# A nanobody interface on the transcriptional regulator YbaQ

The nanobody covered a mostly helical surface of YbaQ, a putative bacterial helix-turn-helix transcriptional regulator. This surface combined aromatic and aliphatic side chains with several acidic residues and adjoining loops.

Target sequence: MLPTHRKPTLPGKILLEEFLEPLGISQSAFAAHLGGSWTQPKLSAIIHGKRSITEQIALDFSDALGMSPEFWLGLQSDVHLWEASQNRTKISRIRLPLTGRRTAKNHKTISI

Starting nanobody sequence: EVQLVESGGGVVQPGGSLRLSCAASGFTSSIILMYWYRQAAGIERELIASIFKRGTTRYVDSVKGRFTISRDNSENTMYLQMNSLRAEDTGLYYCASHTFYLEGGTIVNEIYWGQGTLVTVSS

Predicted starting complex, target first:
């Protein structure tokens, strides 16, 4: 079974287990470092998947940890896509005719 | 001294398999994230797979289902199992690592690169 058949690891679990725990930084200390509107409960909600990583959150994590915002958003996008894919009806691929070359009145143009 | 040493490259026919290794040594900080990149002639290096210390993996679409990244923490070695190889997989394959540590209360991250191992897929 490929890992992609299971729910992707939450971004908050990656934050906790691969960054904060190995660095010895508590959730409260990380929230304090982030400052502003950040609190430990907000961080805990992200860690437990109750709050999604938004663009602003990704920028804040990027500033603090040095990974790109796209890294954090990618982790969240994996989860959102997996969730959205459950129990959906697939949409048919748009079928295009064989490419009709624009008929040129000039032979030079036909050769593209 | 920090070193990443790739091995396992070679010449293989289309549809064949290879297993690359990346041995890491000299690291004093935890290696949180390791990568495989590849570079075809005249093109920028592209990330193809990544693995976290605890085993979470990510792949680019072009290798998904064909390549498997894995990590043996007891040997401090990362692997790339490459199956169903195609001509477009030809290139120089690099191991890279990302470390994180605290310096004066500031989080520092560093990326280290190996020298590369050549994979040639040809009939």
């Amino acid at each position: 079974m490929l890992p992609t058949h299971r729910k992707p690891t939450l971004p908050g679990k990656i934050l906790l287990e691969e960054f904060l725990e190995p660095l010895g930084i508590s959730q409260s200390a990380f929230a304090a470092h982030l400052g502003g509107s950040w609190t430990q409960p907000k961080l805990s909600a992200i860690i437990h998947g109750k709050r999604s990583i938004t663009e602003q959150i990704a920028l804040d994590f990027s500033d603090a940890l040095g990974m790109s915002p796209e890294f954090w958003l990618g982790l969240q996008s994996d989860v959102h896509l997996w969730e959205a894919s459950q129990n959906r009806t697939k949409i048919s691929r748009i079928r295009l005719p064989l490419t009709g070359r624009r008929t040129a009145k000039n032979h030079k143009t036909i050769s593209i | 001294e920090v070193q990443l040493v790739e091995s396992g490259g070679g010449v293989v026919q289309p549809g064949g398999s290879l297993r690359l290794s990346c041995a890491a040594s000299g690291f004093t900080s935890s290696i949180i994230l390791m990568y495989w990149y590849r570079q075809a002639a005249g093109i920028e290096r592209e990330l193809i797979a990544s693995i976290f210390k605890r085993g979470t993996t990510r792949y680019v679409d072009s290798v998904k289902g064909r390549f498997t990244i894995s990590r043996d923490n007891s040997e401090n070695t990362m692997y790339l199992q490459m199956n169903s190889l195609r001509a477009e997989d030809t290139g120089l394959y690099y191991c890279a690592s990302h470390t994180f540590y605290l310096e004066g209360g500031t989080i520092v991250n560093e990326i280290y690169w190996g020298q590369g191992t050549l994979v040639t897929v040809s009939s």

All structures and outcomes described here were computed, and none was verified by measurement. Residues are numbered sequentially along each chain, without an antibody numbering scheme.

Initially, the binder's CDR1 lay against target E18 and P22, its CDR2 reached target residues including T9, I14, E18, F71 and D78, and its CDR3 covered target F19, L23, I25 and M67. Each step introduced several mutations into the parent, the best design up to that point.

## The acidic residues and their nonpolar neighbours

Step 1 introduced R54K+L102W. Binder R54 had formed salt bridges with target E17 and E21 and a backbone hydrogen bond to E18, while binder L102 only grazed target L23 and I25. Under this variant, interaction with the target was predicted to be favoured, and it became the parent. K54 kept these contacts except the E17 salt bridge, and W102 lay against I25 and hydrogen-bonded to the L23 backbone. The indole may have covered this nonpolar edge better, although neither mutation was tested alone.

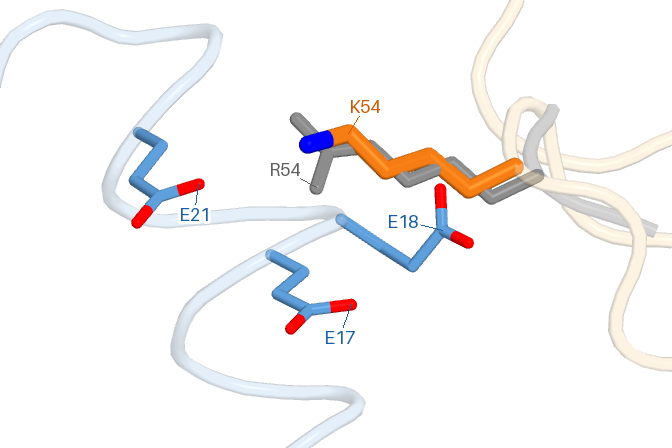
R54K beside target E17, E18 and E21, with the old side chain in gray, the new one in orange and target residues in blue. Throughout, dashed lines are the polar contacts of just the one model drawn; some don't hold up in repeat predictions, and the text doesn't count them.

Step 2 tested F52M+R58I+W102M. Binder F52 had rested on target I14, E18 and F71, R58 had touched target L75 and paired with D78, and W102 had met target L23 and I25. Our model suggested that the combination greatly hindered recognition, and the parent was kept. M52 retained the same neighbours, but I58 touched F71 and made no salt bridge, M102 lacked the L23 hydrogen bond, and binder T56 lost its bond to target T9. New nonpolar contacts elsewhere apparently did not compensate for these polar losses.

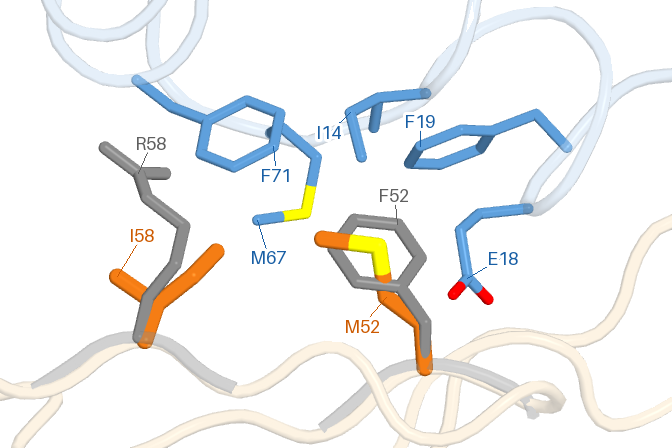
F52M and R58I near target I14, E18 and F71, with the old binder laid onto the new pose.

Step 3 combined L33Y+F52M+K53E+R58G. Binder L33 and F52 had shared target F71, K53 had brushed target E18, and R58 had paired with target D78. Per the model, these mutations probably impaired recognition severely, and they were discarded. No reliable binding geometry emerged. Disturbed packing around F71 and the removal of two positive charges facing an acidic surface were both plausible causes.

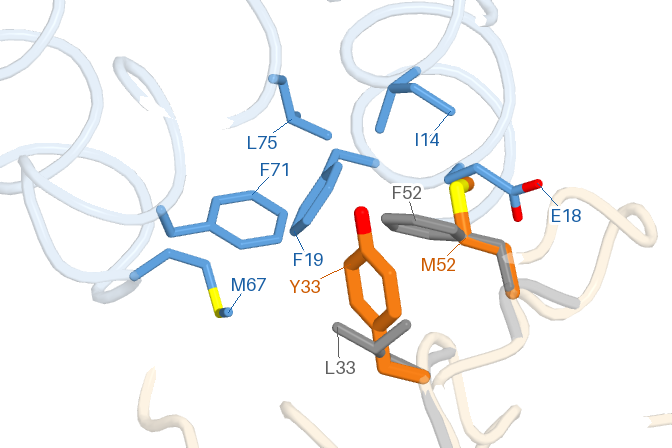
F52M and L33Y near target I14, F19 and F71, with the variant laid onto the parent's pose.

Step 4 introduced K54R+W102L+G105E+E110K. Binder K54 had engaged target E17, E18 and E21, and W102 had engaged target L23 and I25, whereas G105 and E110 had no persistent partners. Benchmarked against the parent, the variant ranked lower for predicted binding and was dropped. R54 reproduced the lysine's contacts, but none of the other new residues settled on the target. Loss of the tryptophan's contacts was the most visible explanation.

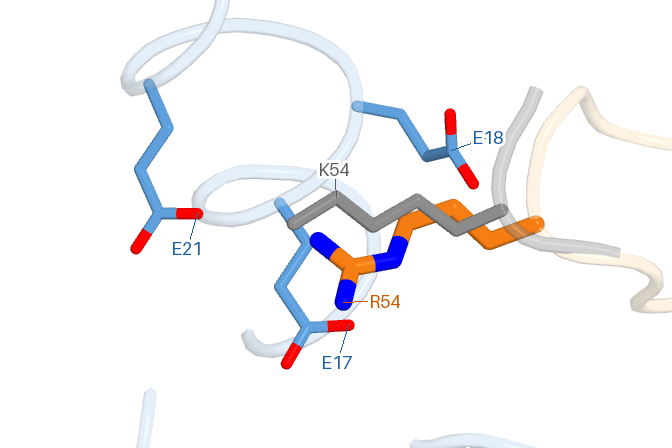
K54R beside target E17, E18 and E21.

Step 5 tested I32Y+Y35P+K54D. Binder I32 had leaned on target E18, Y35 had scarcely reached target M67, and K54 had formed a salt bridge with target E21. For the modelled complex, this was a strongly affinity-reducing change, and the parent stood. The binder could not be placed with confidence. Aspartate may have been repelled by the target glutamates, and proline may have distorted the binder's backbone.

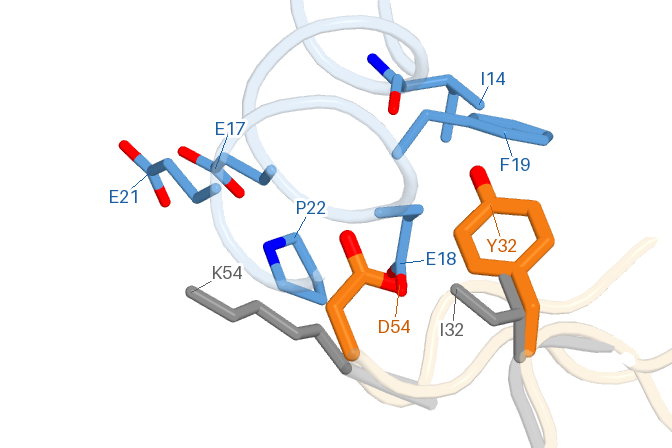
K54D and I32Y near target E17, E18, E21 and P22, with the variant laid onto the parent's pose.

## The surfaces around target I14 and F19

Step 6 paired F52W+T56I. Binder F52 had contacted target I14, E18 and F71, while T56 had touched I14 and hydrogen-bonded to target T9. The pair left the binder's predicted hold much looser and was not retained. The resulting geometry was uncertain, but tryptophan may have been too bulky for the site, and isoleucine had no hydroxyl to offer T9.

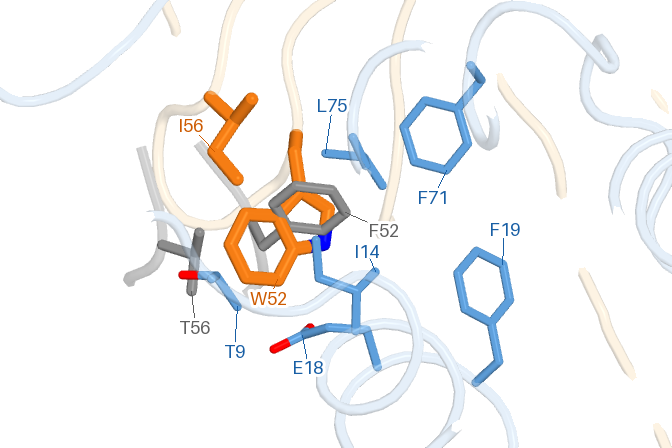
F52W and T56I near target T9, I14, E18 and F71.

Step 7 combined I32L+R58N+F100Y+W102L. Binder I32 had touched target E18, R58 had engaged target L75 and D78, F100 had covered target F19 and M67, and W102 had met target L23 and I25. Under this variant, interaction was predicted to be strongly disfavoured, so the parent remained. The binder shifted, bringing L32 against target F19, P22 and L23 and letting Y100 hydrogen-bond to the backbone of target L65. However, N58 disengaged, L102 made only marginal contact, and the bond from binder T56 to target T9 disappeared. These losses probably outweighed the new packing.

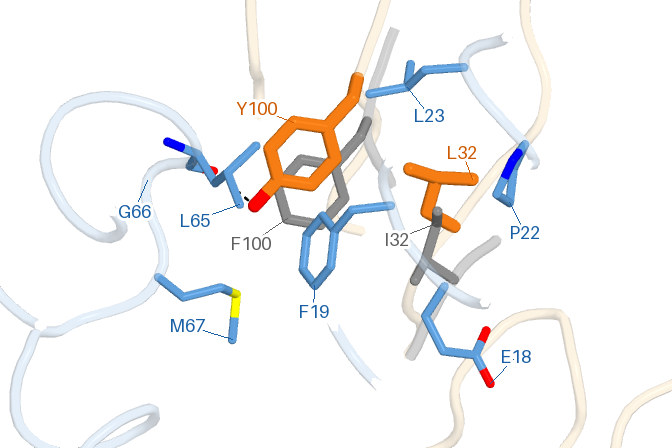
F100Y and I32L near target F19, P22, L23 and L65.

Step 8 tested K54R+F100Y. Binder K54 had faced target E17, E18 and E21, and F100 had lain on target F19 and M67. Our model suggested that the pair hindered recognition, and it was set aside. Both new residues preserved those contacts, and Y100 added a hydrogen bond to the backbone of target L65, so the contacts did not explain the decline.

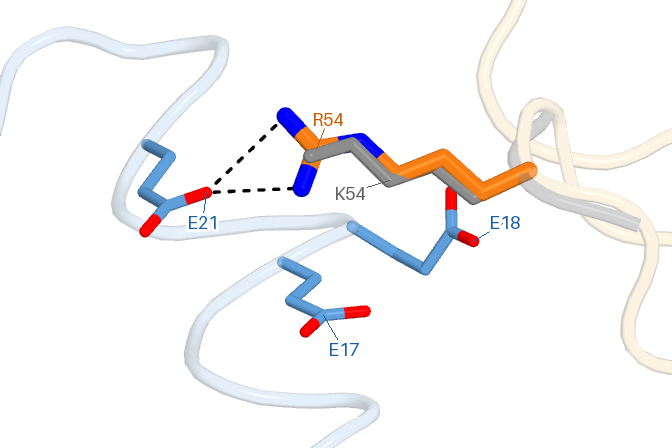
K54R and the target glutamates E17, E18 and E21.

## The edges at target T9 and I25

Step 9 introduced I32V+T56S+W102F+I111L. Binder I32 had touched target E18, T56 had engaged target T9 and I14, W102 had engaged target I25 and the L23 backbone, and I111 had no lasting contact. Per the model, the set probably enhanced recognition, and it became the parent. V32 still met E18, S56 kept the T9 hydrogen bond without touching I14, and L111 remained free of the target. F102 exchanged the backbone hydrogen bond for packing against both L23 and I25. A phenyl ring may have suited these aliphatic residues better, although its contribution was not isolated.

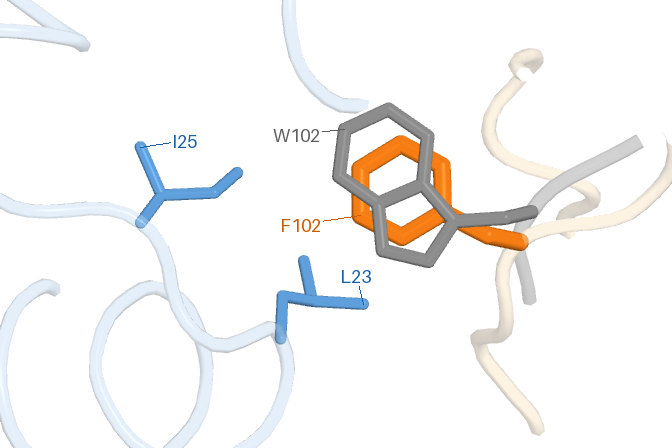
W102F beside target L23 and I25.

Step 10 combined K53N+S56H+F102V. Binder K53 had skimmed target E18, S56 had bonded to target T9, and F102 had covered target L23 and I25. Against the parent, this variant ranked lower for computed binding and was not carried forward. N53 gained a backbone hydrogen bond to E18. H56 touched target T9, I14 and E18 and bonded to E17 in place of T9, while V102 lost steady contact. The gains in CDR2 apparently did not offset losing the ring and the T9 bond.

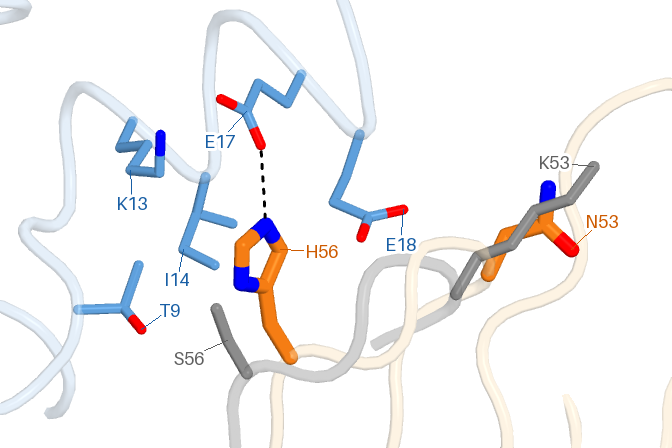
S56H and K53N near target T9, I14, E17 and E18.

## Target D78 and the patch between F19 and L65

Step 11 paired R58N+G105R. Binder R58 had lain along target G74 and L75, hydrogen-bonded to the G74 backbone and formed a salt bridge with D78. Binder G105 had no regular partner. In the modelled complex, the change sharply reduced affinity, and the parent was kept. No dependable pose was found. Short, neutral asparagine could not replace the salt bridge, which probably mattered, although an effect of arginine on the shape of CDR3 could not be excluded.

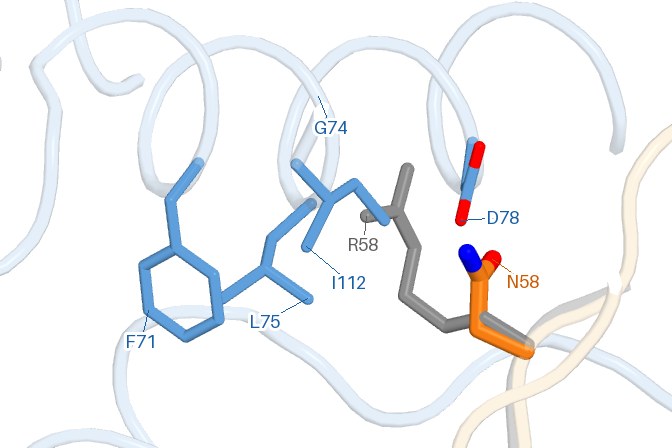
R58N near target G74, L75 and D78, with the variant laid onto the parent's pose.

Step 12 tested S56L+F100W. Binder S56 had bonded to target T9, and F100 had contacted target F19 and M67. These mutations left the predicted grip far looser and were rejected. L56 touched target I14 but lost the T9 bond, while W100 added contact with target L23 and a hydrogen bond to the L65 backbone. Meanwhile, binder F102 lost L23 and R58 lost its bond to target G74, suggesting that the larger side chains made contacts at the expense of other residues.

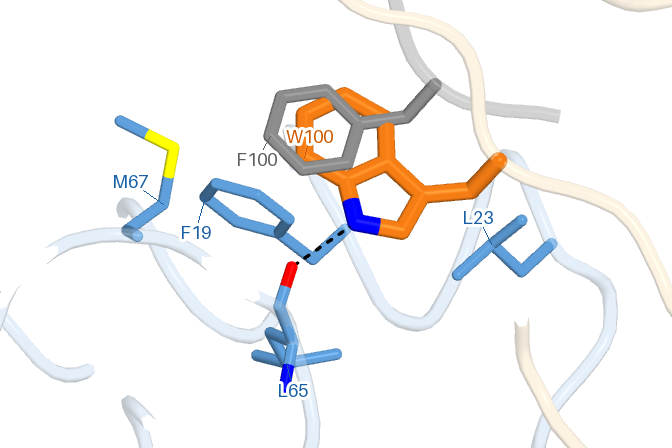
F100W among target F19, L23, L65 and M67.

Step 13 introduced Y35E+R58K+F100A. Binder Y35 had grazed target M67, R58 had engaged target G74, L75 and D78, and F100 had covered target F19 and M67. Under this variant, interaction was predicted to be favoured, and it became the parent. E35 made no steady contact, K58 kept only the D78 salt bridge, and A100 touched only F19. Elsewhere, however, binder V32 reached F19, I107 settled against target L65, and N109 hydrogen-bonded to the L65 backbone. Removing the ring at position 100 may have let the surrounding loops approach the target, though the three mutations were not separated.

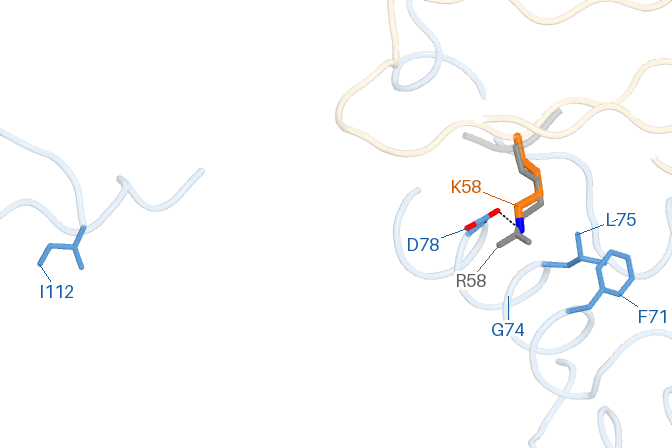
R58K near target G74, L75 and D78.

## Target F71 and the surrounding contacts

Step 14 paired L33E+K58V. Binder L33 had rested on target F71, and K58 had paired with target D78. Our model suggested that the pair greatly hindered recognition, and the parent was unchanged. The complex had no well-defined arrangement. Placing a carboxylate beside a nonpolar ring and removing the salt bridge could each have contributed.

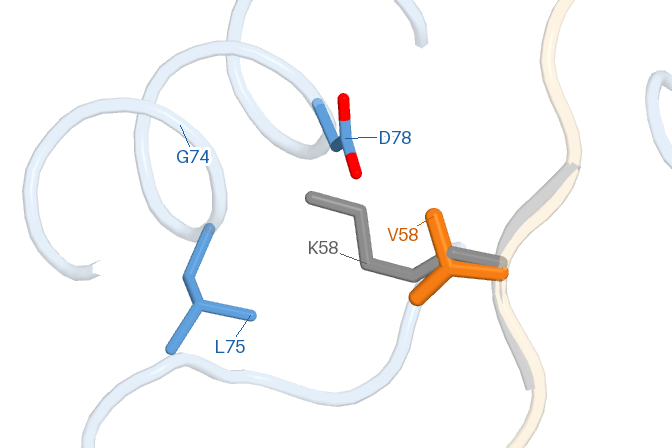
K58V near target G74, L75 and D78, with the variant laid onto the parent's pose.

Step 15 combined L33Y+K54Y+F102P+I107F. Binder L33 had touched target F71, K54 had met target E17 and E18, F102 had covered target L23 and I25, and I107 had lain on target L65. Per the model, the set probably impaired recognition severely, and it was discarded. Without a trustworthy pose, the cause remained uncertain. The three new aromatic rings may have crowded the interface, and proline may have reshaped CDR3.

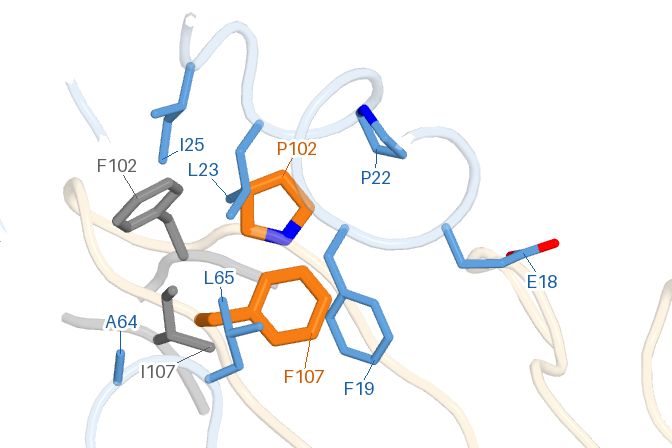
I107F and F102P near target L23, I25, A64 and L65.

Step 16 tested L33V+K58H+N109V. Binder L33 had contacted target F71, K58 had paired with target D78, and N109 had touched target G66 and bonded to the L65 backbone. Benchmarked against the parent, the variant ranked far lower for predicted binding and was dropped. Its placement was unresolved. Histidine, being mostly neutral, was probably a poor partner for D78, while valine offered neither the reach of leucine nor the amide of asparagine.

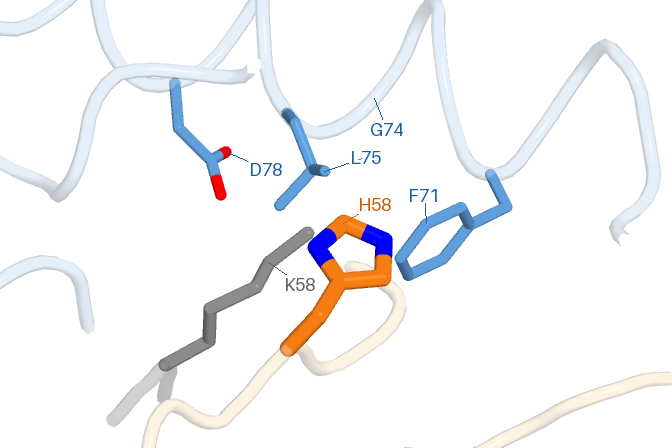
K58H near target F71, G74, L75 and D78.

Step 17 introduced K53I+K54N. Binder K53 had only brushed target E18, whereas K54 had lain against target E17 and E18 and made a backbone hydrogen bond to E18. For the binder in complex, this was computed to be a strongly affinity-reducing change, and the parent was retained. No convincing pose emerged. Removing both lysines probably weakened attraction to the acidic helix.

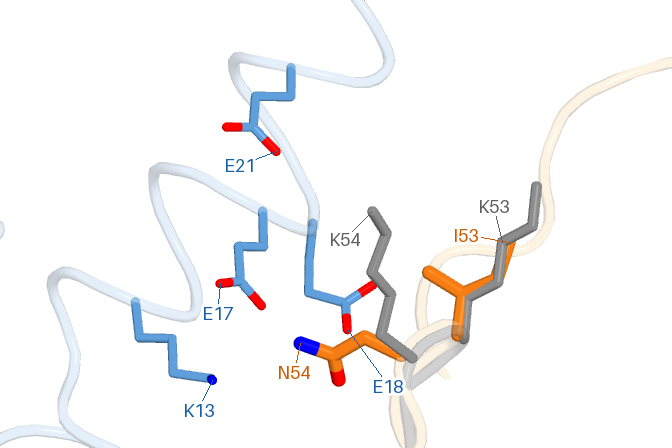
K54N and K53I near target E17, E18 and E21, with the variant laid onto the parent's pose.

## The interface as a whole

The best design came from step 13 and ranked far above the start for predicted binding, with a confidently modelled interface. It carried I32V+Y35E+R54K+T56S+R58K+F100A+L102F+I111L.

Final nanobody sequence: EVQLVESGGGVVQPGGSLRLSCAASGFTSSIVLMEWYRQAAGIERELIASIFKKGSTKYVDSVKGRFTISRDNSENTMYLQMNSLRAEDTGLYYCASHTAYFEGGTIVNELYWGQGTLVTVSS

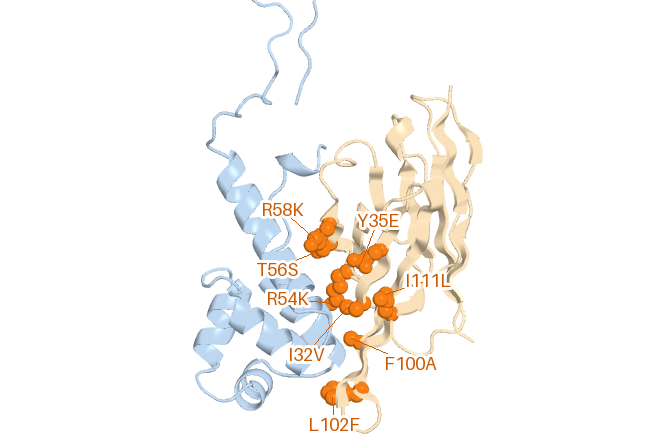
The final complex, with the target in pale blue, the binder in pale orange and side chains that differ from the start as orange spheres.

Because mutations always came in groups, preferences at single positions remained inferences. The predictions favoured a nonpolar centre, with binder L33 and F52 on target F71, and an aromatic binder residue at 102 over target L23 and I25. Around these, they favoured binder lysines at 54, beside target E17 and E18, and at 58, where either lysine or arginine paired with target D78. A small hydroxyl-bearing residue at binder 56 suited target T9. Compact binder V32 and A100 met target F19, alongside binder H98 on target M67 and binder I107 and N109 at target L65.

The predictions disfavoured every variant that removed the binder's positive charge at 54 or 58, replaced L33 or F52, enlarged residue 56 or 100, or gave up the aromatic ring at 102. Extra hydrogen bonds alone did not ensure improvement, and the favoured designs combined basic residues facing the target's acids with nonpolar side chains sized to their sites.